# Side-chain changes in a minibinder against a restriction endonuclease

The target is a restriction endonuclease from Bacillota, or possibly one domain of it.

Target sequence: MSGDYGIDVIARRKGLTIGIQAKRYSDKVPNKAVQEVIAGIAYYKLDQGLVITNNYFTKQAQNQAKGTNVLLWDRDMLQQKLHEMYGNIENY

Starting binder sequence: DEELRKRVEAIVKKYRAKAEELLKKYGGEEDVKFYKRFLDAAEKKVLEKGPTEDSVEEFEFRVVAAFALLLVMVQ

This is the structural model for those sequences.
């Protein structure tokens, strides 16, 4: 596991690598989480980062991510992605 | 082709094992159950029309992304 660098899972899509931090927070996610992923993608030489949470990001975290290759999926986006990926299981 | 089919099966096997590890560590039996059903459905879909390099890449991305979502839910 990559516990020291904030990357829980590495995904690949269209020739690009994405480092994903998947964390449940009791409060809004601070910019420190974004900083951890930035360091992690640099360490593992990944192309993009993604922070996923079942909460919301602070304004500071959102602002810091805008200037980087790190995407943020908050509670609303997580719910949307869960629906897209799991909500149609009975149709399979 | 046979190589692509083997890659799909290897991915499913890997992420089934990872989901079992989460079950042992965190519980979340219902979330893990849904993820496993997702894996089965996604595998069936990618194989039914003959896998291509592109469809297997997209399949793997979906499997990994869904696993990351599972990890958030069970913690």
């Amino acid at each position: 596991m990559s516990g020291d660098y904030g990357i829980d899972v590495i995904a690949r899509r269209k020739g690009l690598t994405i480092g994903i931090q998947a964390k449940r927070y009791s409060d809004k996610v601070p910019n420190k989480a974004v900083q951890e992923v930035i360091a992690g993608i640099a360490y593992y030489k990944l192309d993009q980062g993604l922070v996923i949470t079942n909460n919301y990001f602070t304004k500071q975290a959102q602002n810091q991510a805008k200037g980087t290759n790190v995407l943020l999926w908050d509670r609303d986006m997580l719910q949307q992605k869960l629906h897209e990926m799991y909500g149609n299981i009975e149709n399979y | 082709d046979e190589e692509l089919r083997k890659r799909v099966e290897a991915i499913v096997k890997k992420y089934r094992a990872k989901a079992e590890e989460l079950l042992k560590k965190y519980g979340g039996e219902e979330d893990v159950k849904f993820y496993k059903r997702f894996l089965d459905a996604a595998e069936k879909k990618v194989l039914e029309k003959g896998p291509t390099e592109d469809s297997v890449e997209e399949f793997e991305f979906r499997v990994v992304a869904a696993f990351a979502l599972l990890l958030v839910m069970v913690q």

All structures and binding outcomes here are computed predictions, and none comes from an experiment.

## The C-terminal end of binder helix 3

As a result of V72M, predicted affinity decreases. The change replaces a compact, branched side chain in binder helix 3 with a longer, flexible one. Neither form can be placed reliably on the target, so contacts cannot explain the decline. The starting sequence remains the working design.

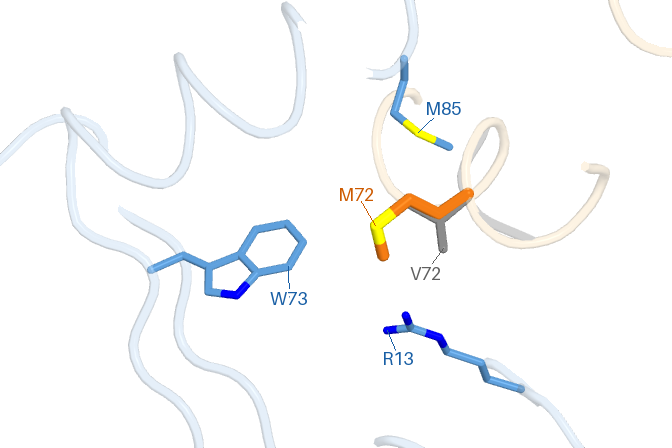
V72M near target R13, W73 and M85, with the old binder laid onto the new pose, the old side chain in gray, the new one in orange and target residues in blue. These views use one predicted model apiece and draw its polar contacts as dashes; the text counts only contacts that most of the models share.

For F34R+M73L, the predicted binding outcome is a gain over the working design. The binder now takes up a defined position: R34 in helix 2 rests against target Y86, while L73 in helix 3 meets target L82 and forms a backbone hydrogen bond to target R24. Leucine suits a nonpolar neighbour, and arginine can lie along an aromatic ring, so either change may contribute. Both are carried forward.

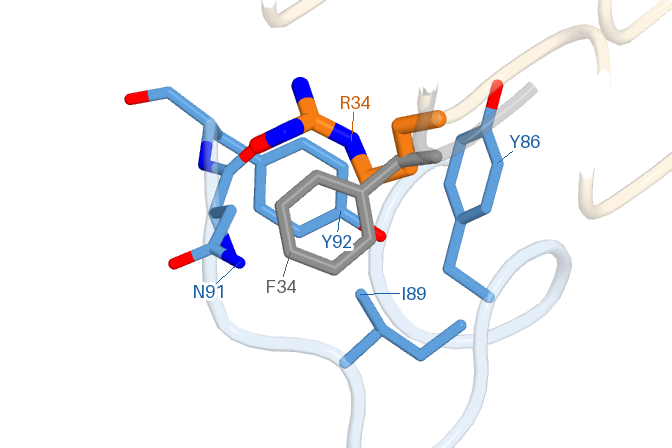
F34R with target Y86, I89, N91 and Y92.

Against the target, the L69M+L71D+L73I variant is predicted to perform far worse than the working design. Before the changes, L69 contacts target I52, L78, K81 and L82, L71 contacts target D8 and A22, and L73 lies against target L82. Afterwards, no reliable binding mode remains. Placing an aspartate near the acidic target D8 is a plausible cause, though its effect is not isolated.

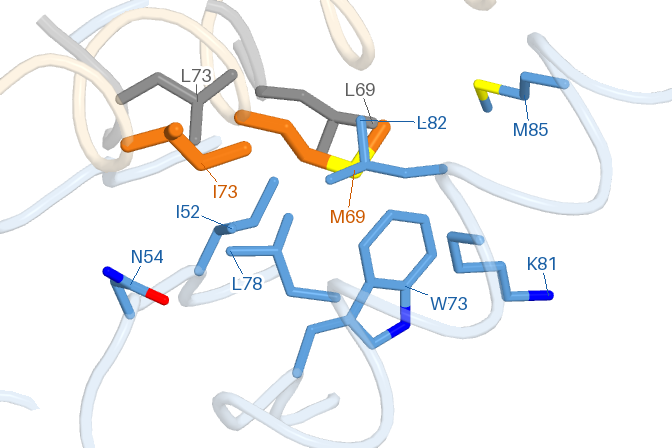
L69M and L73I with target I52, W73, L78, K81, L82 and M85.

Introduced into the working design, E9K+L69M+L71I is an improvement for predicted binding. M69 keeps target L78, K81 and L82 and exchanges target I52 for M85, suggesting that its flexible chain follows the target helix well. I71 retains target A22 but leaves target D8, and position 9 in helix 1 has no stable contact in either form. The gain comes even though binder E57 loses its hydrogen bonds to the backbone of target K14 and G15. No single change can be credited, and all three are kept.

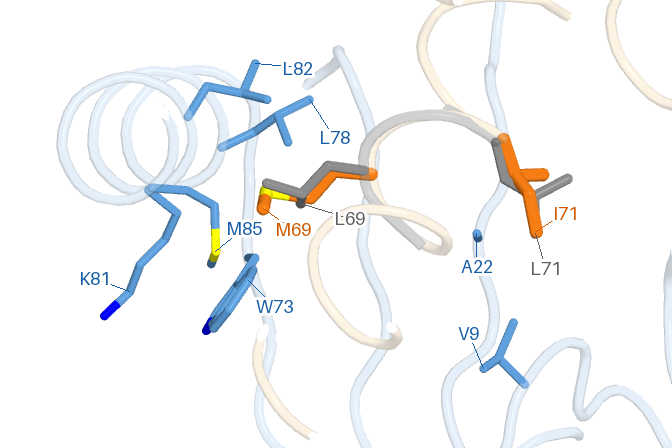
L69M and L71I with target A22, L78, K81, L82 and M85.

With A66E+A68L+I71L, predicted binding deteriorates sharply. In the working design, A66, A68 and I71 touch target M85, I20 and A22, respectively, whereas the variant has no dependable placement. Leucine at 71 is compatible with a defined complex in the earlier working design, which points toward the alanine replacements. Charge beside a methionine or extra bulk against the target strand may spoil a close fit.

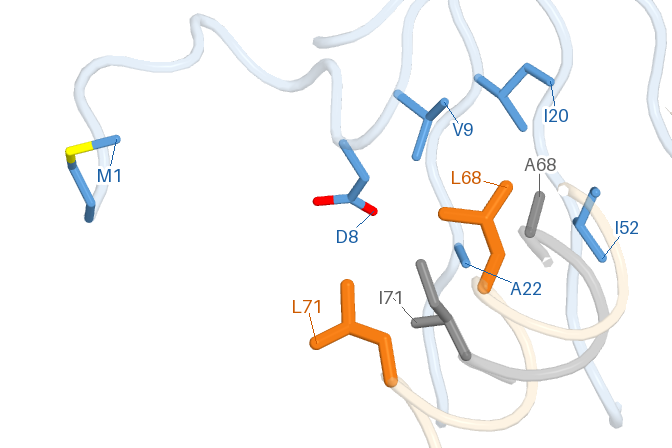
A68L and I71L with target D8, V9, I20, A22 and I52.

## Binder helices 2 and 3 opposite target R13, M85 and Y86

Under K18T+E58Q, computed affinity is greatly diminished versus the working design. E58, early in helix 3, forms a salt bridge with target R13, while the neutral Q58 has no lasting partner. Position 18 in helix 1 makes no steady contact either way. The lost bridge is the visible difference, but that does not establish it as the cause: threonine, which favors helices less than lysine does, might instead unsettle the binder's fold.

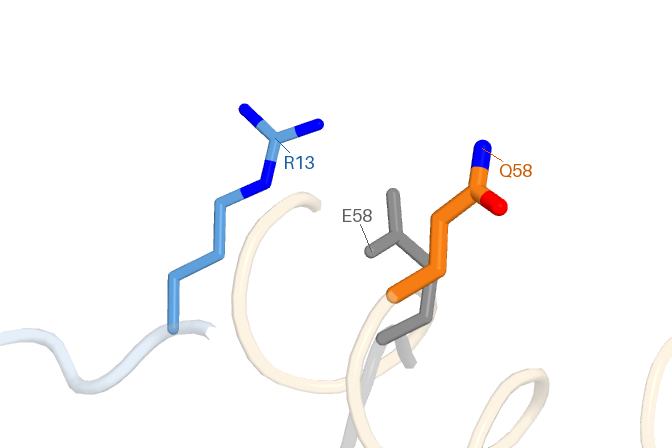
E58Q with target R13.

As a result of A68V+M69E+L73W, predicted affinity falls steeply. The original residues make largely nonpolar contacts, A68 with target I20, M69 with the target helix from L78 to M85, and L73 with target L82. The variant no longer settles into a clear position. Burying glutamate among leucines is probably costly, and the larger side chains at 68 and 73 may add crowding.

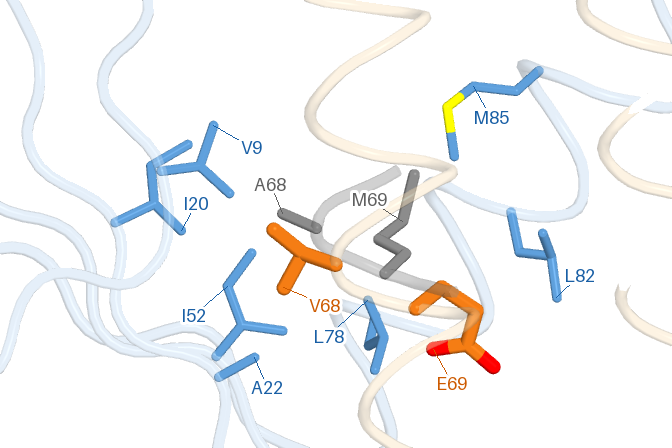
M69E and A68V with target V9, I20, L78, L82 and M85.

The predicted outcome for R34D+R62L, compared with the working design, is a large loss of binding. The short, acidic D34 gives up the contact that R34 makes with target Y86, whereas L62 still touches target M85 as R62 does. This suggests that reach matters at position 34, although removing two positive charges could have other effects.

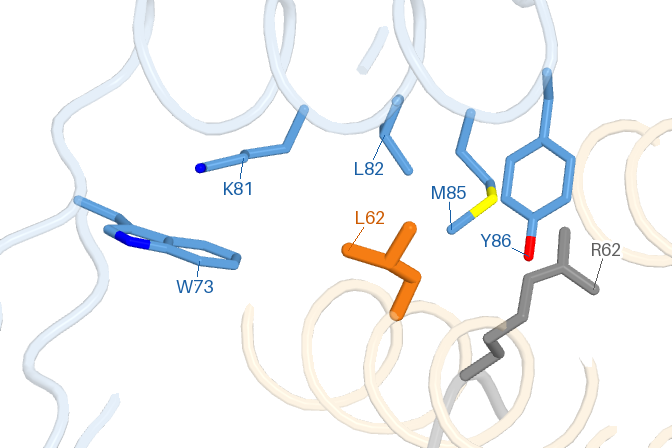
R62L with target W73, K81, L82, M85 and Y86.

The E21R+F38Y+A66D form is expected to bind the target far worse than the working design. F38 in helix 2 ordinarily lies against target M85 and Y86, A66 also meets target M85, and E21 in helix 1 has no steady partner. The variant cannot be positioned with confidence. A hydroxyl and a carboxylate added around the same methionine may make this patch too polar.

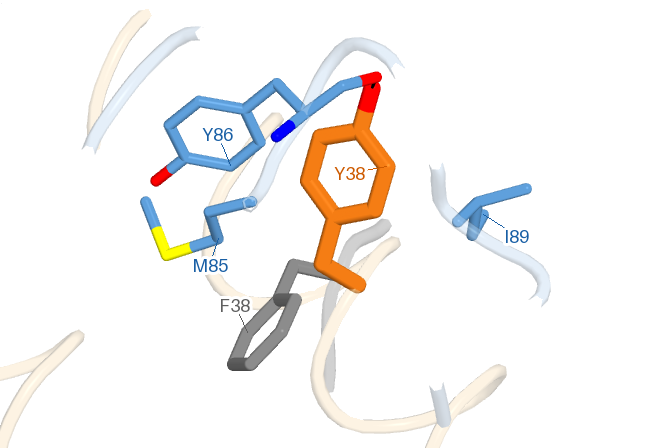
F38Y with target M85, Y86 and I89.

Introduced together, V12A+K18R+M69L are a major setback for predicted binding. Positions 12 and 18 have no steady target contacts to lose, while M69 lies along the target helix, and after the changes the whole placement is uncertain. Leucine at 69 supports a defined complex in an earlier design, so it may not be solely responsible. Shrinking V12 could also weaken the binder's internal packing.

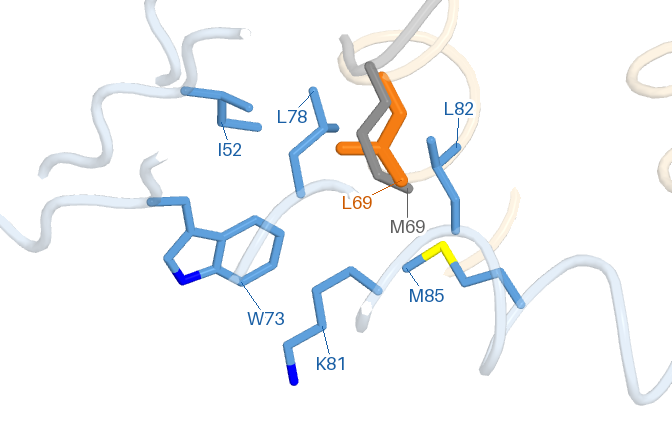
M69L with target I52, W73, L78, K81, L82 and M85.

With Y35W alone, modelled binding deteriorates severely relative to the working design. Both tyrosine and tryptophan at this helix 2 position only graze target Y86, so the contacts do not explain the result. The larger ring may be hard to accommodate within the binder itself.

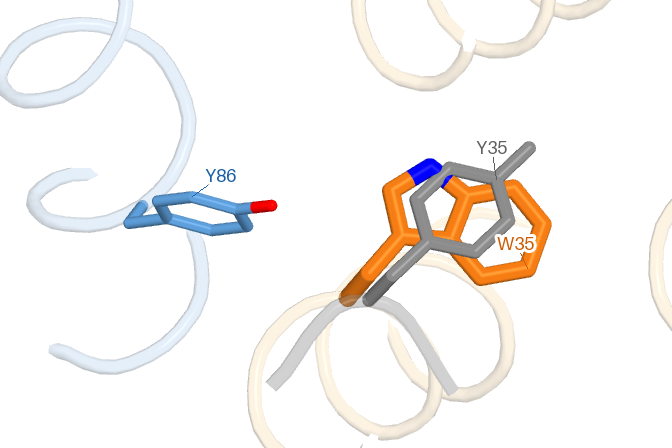
Y35W with target Y86.

## The middle and N-terminal end of binder helix 3

Under A65M, predicted affinity is greatly improved over the working design. A65 only brushes target M85, whereas M65 reaches target I20 and W73, both on strands. The longer nonpolar side chain probably fills space that alanine leaves empty. Elsewhere, binder E57 regains its hydrogen bond to the backbone of target K14, and binder A68 picks up target V9, consistent with a better seated helix. The gain belongs to this single change, which joins the working design.

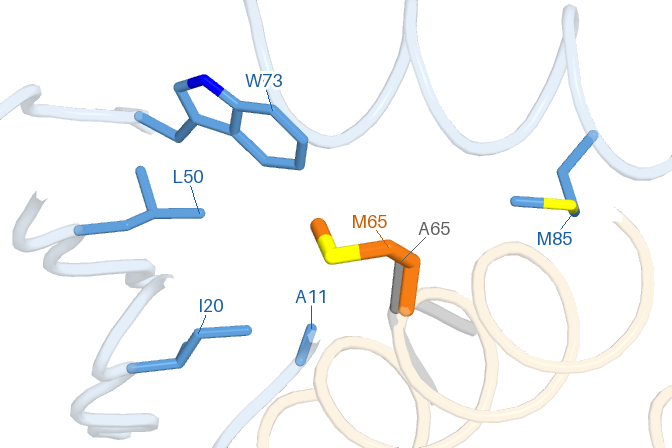
A65M with target A11, I20, L50, W73 and M85.

After K25E+E58R, predicted affinity holds at about the same level. Position 25 in helix 1 loses a faint contact with target M1, and the salt bridge from E58 to target R13 gives way to a marginal touch by R58. Binder F38 also loses target I89. Tolerance of a reversed charge suggests that the bridge contributes little, and the working design stays as it is.

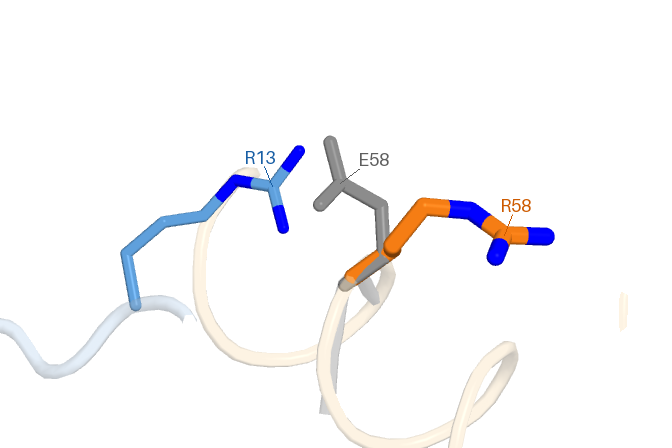
E58R with target R13.

The computed binding outcome for E58D, against the working design, is a wash. Aspartate keeps the negative charge but is shorter, and the bridge to target R13 disappears. Binder F67 gains target V9, while binder E57 loses its hydrogen bond to target K14 and binder M69 loses its contact with target W73. This isolated change indicates that the bridge is dispensable here, making it a doubtful explanation for the K18T+E58Q result. E58 is retained.

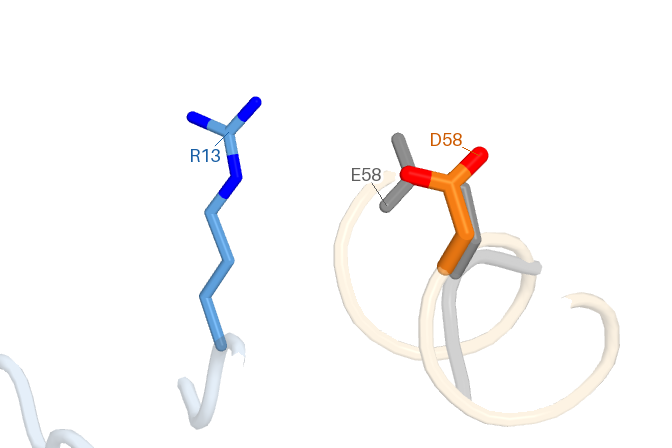
E58D with target R13.

## The surface shared by binder helices 2 and 3

Against the target, the R34Y+A41N+Q75H variant is predicted to perform worse than the working design. Y34 keeps target Y86 and adds target E90, N41 in helix 2 still meets target I89, and the terminal H75 still meets target R24. Binder M69, however, parts from target W73. With the local contacts preserved, the cause is unclear, though a polar asparagine may be a poor match for isoleucine.

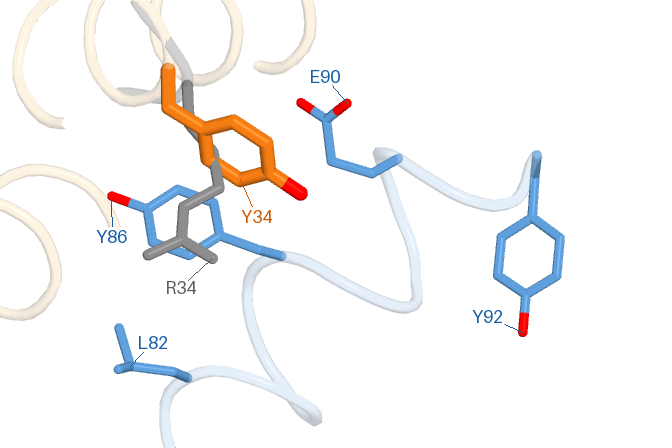
R34Y with target L82, Y86, E90 and Y92.

Introduced into this binder, F38I+F67T+M69W is a large setback for predicted binding. W69 keeps target L78 and L82 but trades target W73, K81 and M85 for N54 and I89. I38 keeps target Y86 and exchanges target M85 and I89 for Y92, while position 67 continues to skim target V9. Binder R34 and R62 form new hydrogen bonds involving backbone atoms, but binder R34, A66 and A68 lose their packing against target Y86, M85 and V9, respectively. The bulky tryptophan and the smaller residue at 38 may together shift the binder out of its close fit.

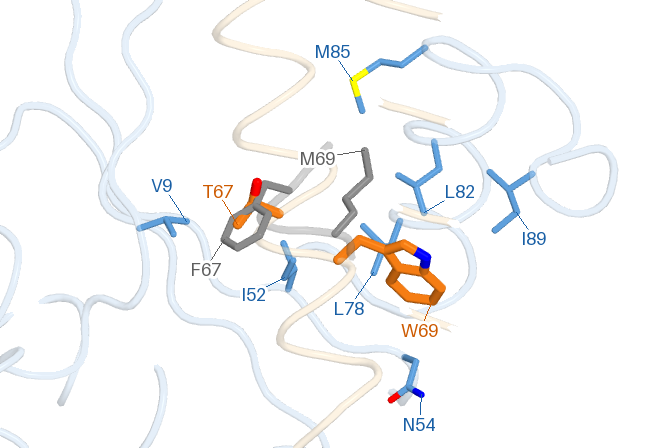
M69W and F67T with target V9, N54, L78, L82, M85 and I89.

With V64M+M65H+M69A, predicted binding deteriorates greatly. M64 keeps target A11 and adds target V9, and H65 still meets target I20 and W73, although with a more polar side chain. A69 only grazes target I52, L78 and L82 in place of methionine's broad contact, and binder R62 loses target M85. An unfilled space at 69 is a likely contributor, but histidine's poorer match to a nonpolar site may also matter.

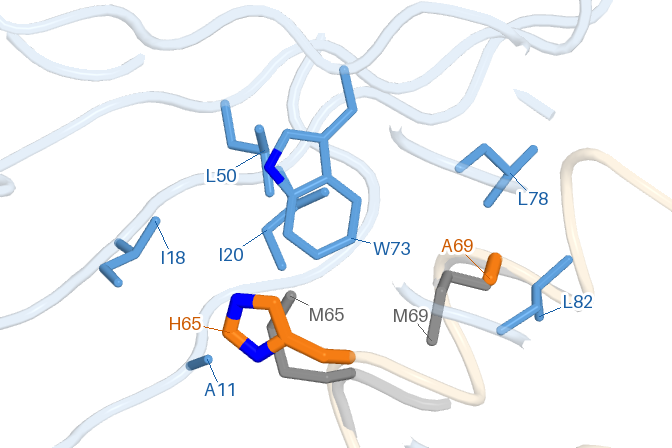
M65H and M69A with target A11, I20, W73, L78 and L82.

Under Y35W+F61K, modelled affinity is much diminished versus the working design. F61 in helix 3 covers target A11 and R13, whereas K61 contacts only the arginine, bringing like charges together. Position 35 remains at the fringe of target Y86. Binder D54 and E57 gain salt bridges to target R13 and binder V64 gains target V9, but binder R62, A68 and M69 lose target M85, V9 and W73, respectively. Because Y35W alone causes a large predicted loss in an earlier design, the cost of F61K is uncertain.

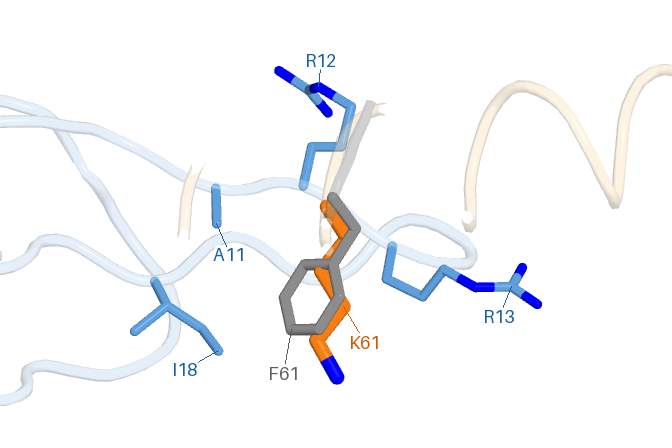
F61K with target A11, R12, R13 and I18.

As a result of R34Y+A66D, predicted affinity decreases. Position 34 moves from target Y86 to I89, while D66 stays against target M85. Binder R62 gains a hydrogen bond to the backbone of target M85 and binder F67 gains target V9, but binder F38 loses target M85 and binder M69 loses target W73. A carboxylate beside methionine is plausibly unfavorable, in line with the other acidic variants at 66, though the tyrosine may share the blame.

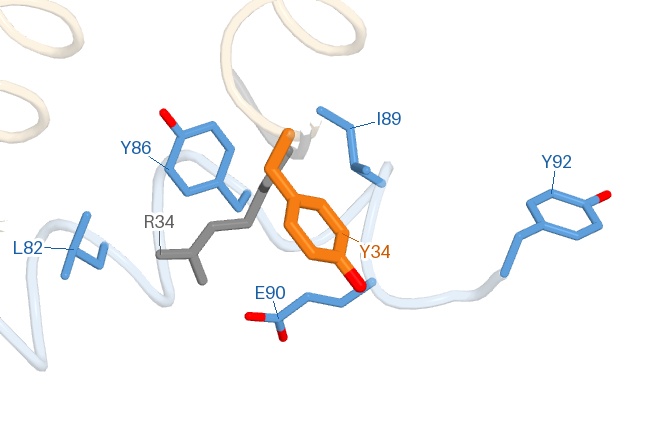
R34Y with target L82, Y86, I89, E90 and Y92.

## The interface as a whole

The best design overall carries E9K+F34R+A65M+L69M+L71I+M73L. It has a confidently modelled interface and is predicted to bind far better than the starting design.

Final binder sequence: DEELRKRVKAIVKKYRAKAEELLKKYGGEEDVKRYKRFLDAAEKKVLEKGPTEDSVEEFEFRVVMAFAMLIVLVQ

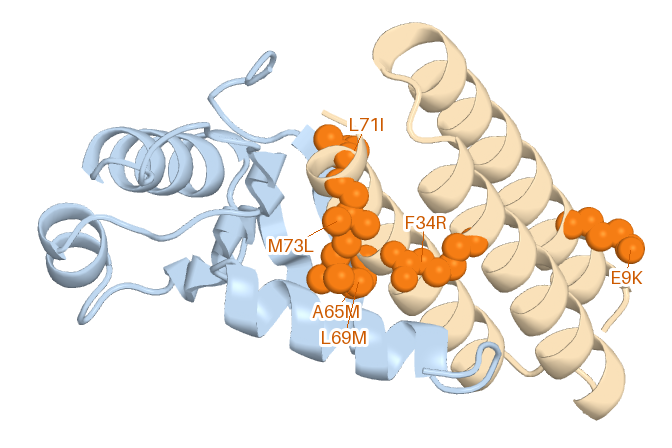
The final complex, with the target in pale blue, the binder in pale orange and the side chains that differ from the start as orange spheres.

The predictions favor a largely nonpolar face on binder helix 3 that spans the target's strands and its L78 to Y86 helix. The clearest evidence is for methionine at 65, which reaches target I20 and W73. Methionine also appears to suit 69, where it contacts target W73, L78, K81, L82 and M85. Variants that replace it with leucine, glutamate, tryptophan or alanine all fare far worse, though each carries other changes. Around these positions, the favored design has alanines at 66 and 68, F61 and V64 against target A11, I71 and V72 against target A22, and L73 against target L82.

On helix 2, the predictions favor a long arginine at 34 beside target Y86, phenylalanine at 38 against target M85, Y86 and I89, and alanine at 41 beside target I89, although none is tested alone. The salt bridge from binder position 58 appears optional, and added polar contacts do not rescue variants that lose nonpolar packing. The models disfavor tryptophan at binder position 35 and, on the evidence of combined changes, acidic residues at 34, 66, 69 or 71, extra bulk at 68, and a much larger or smaller side chain at 69.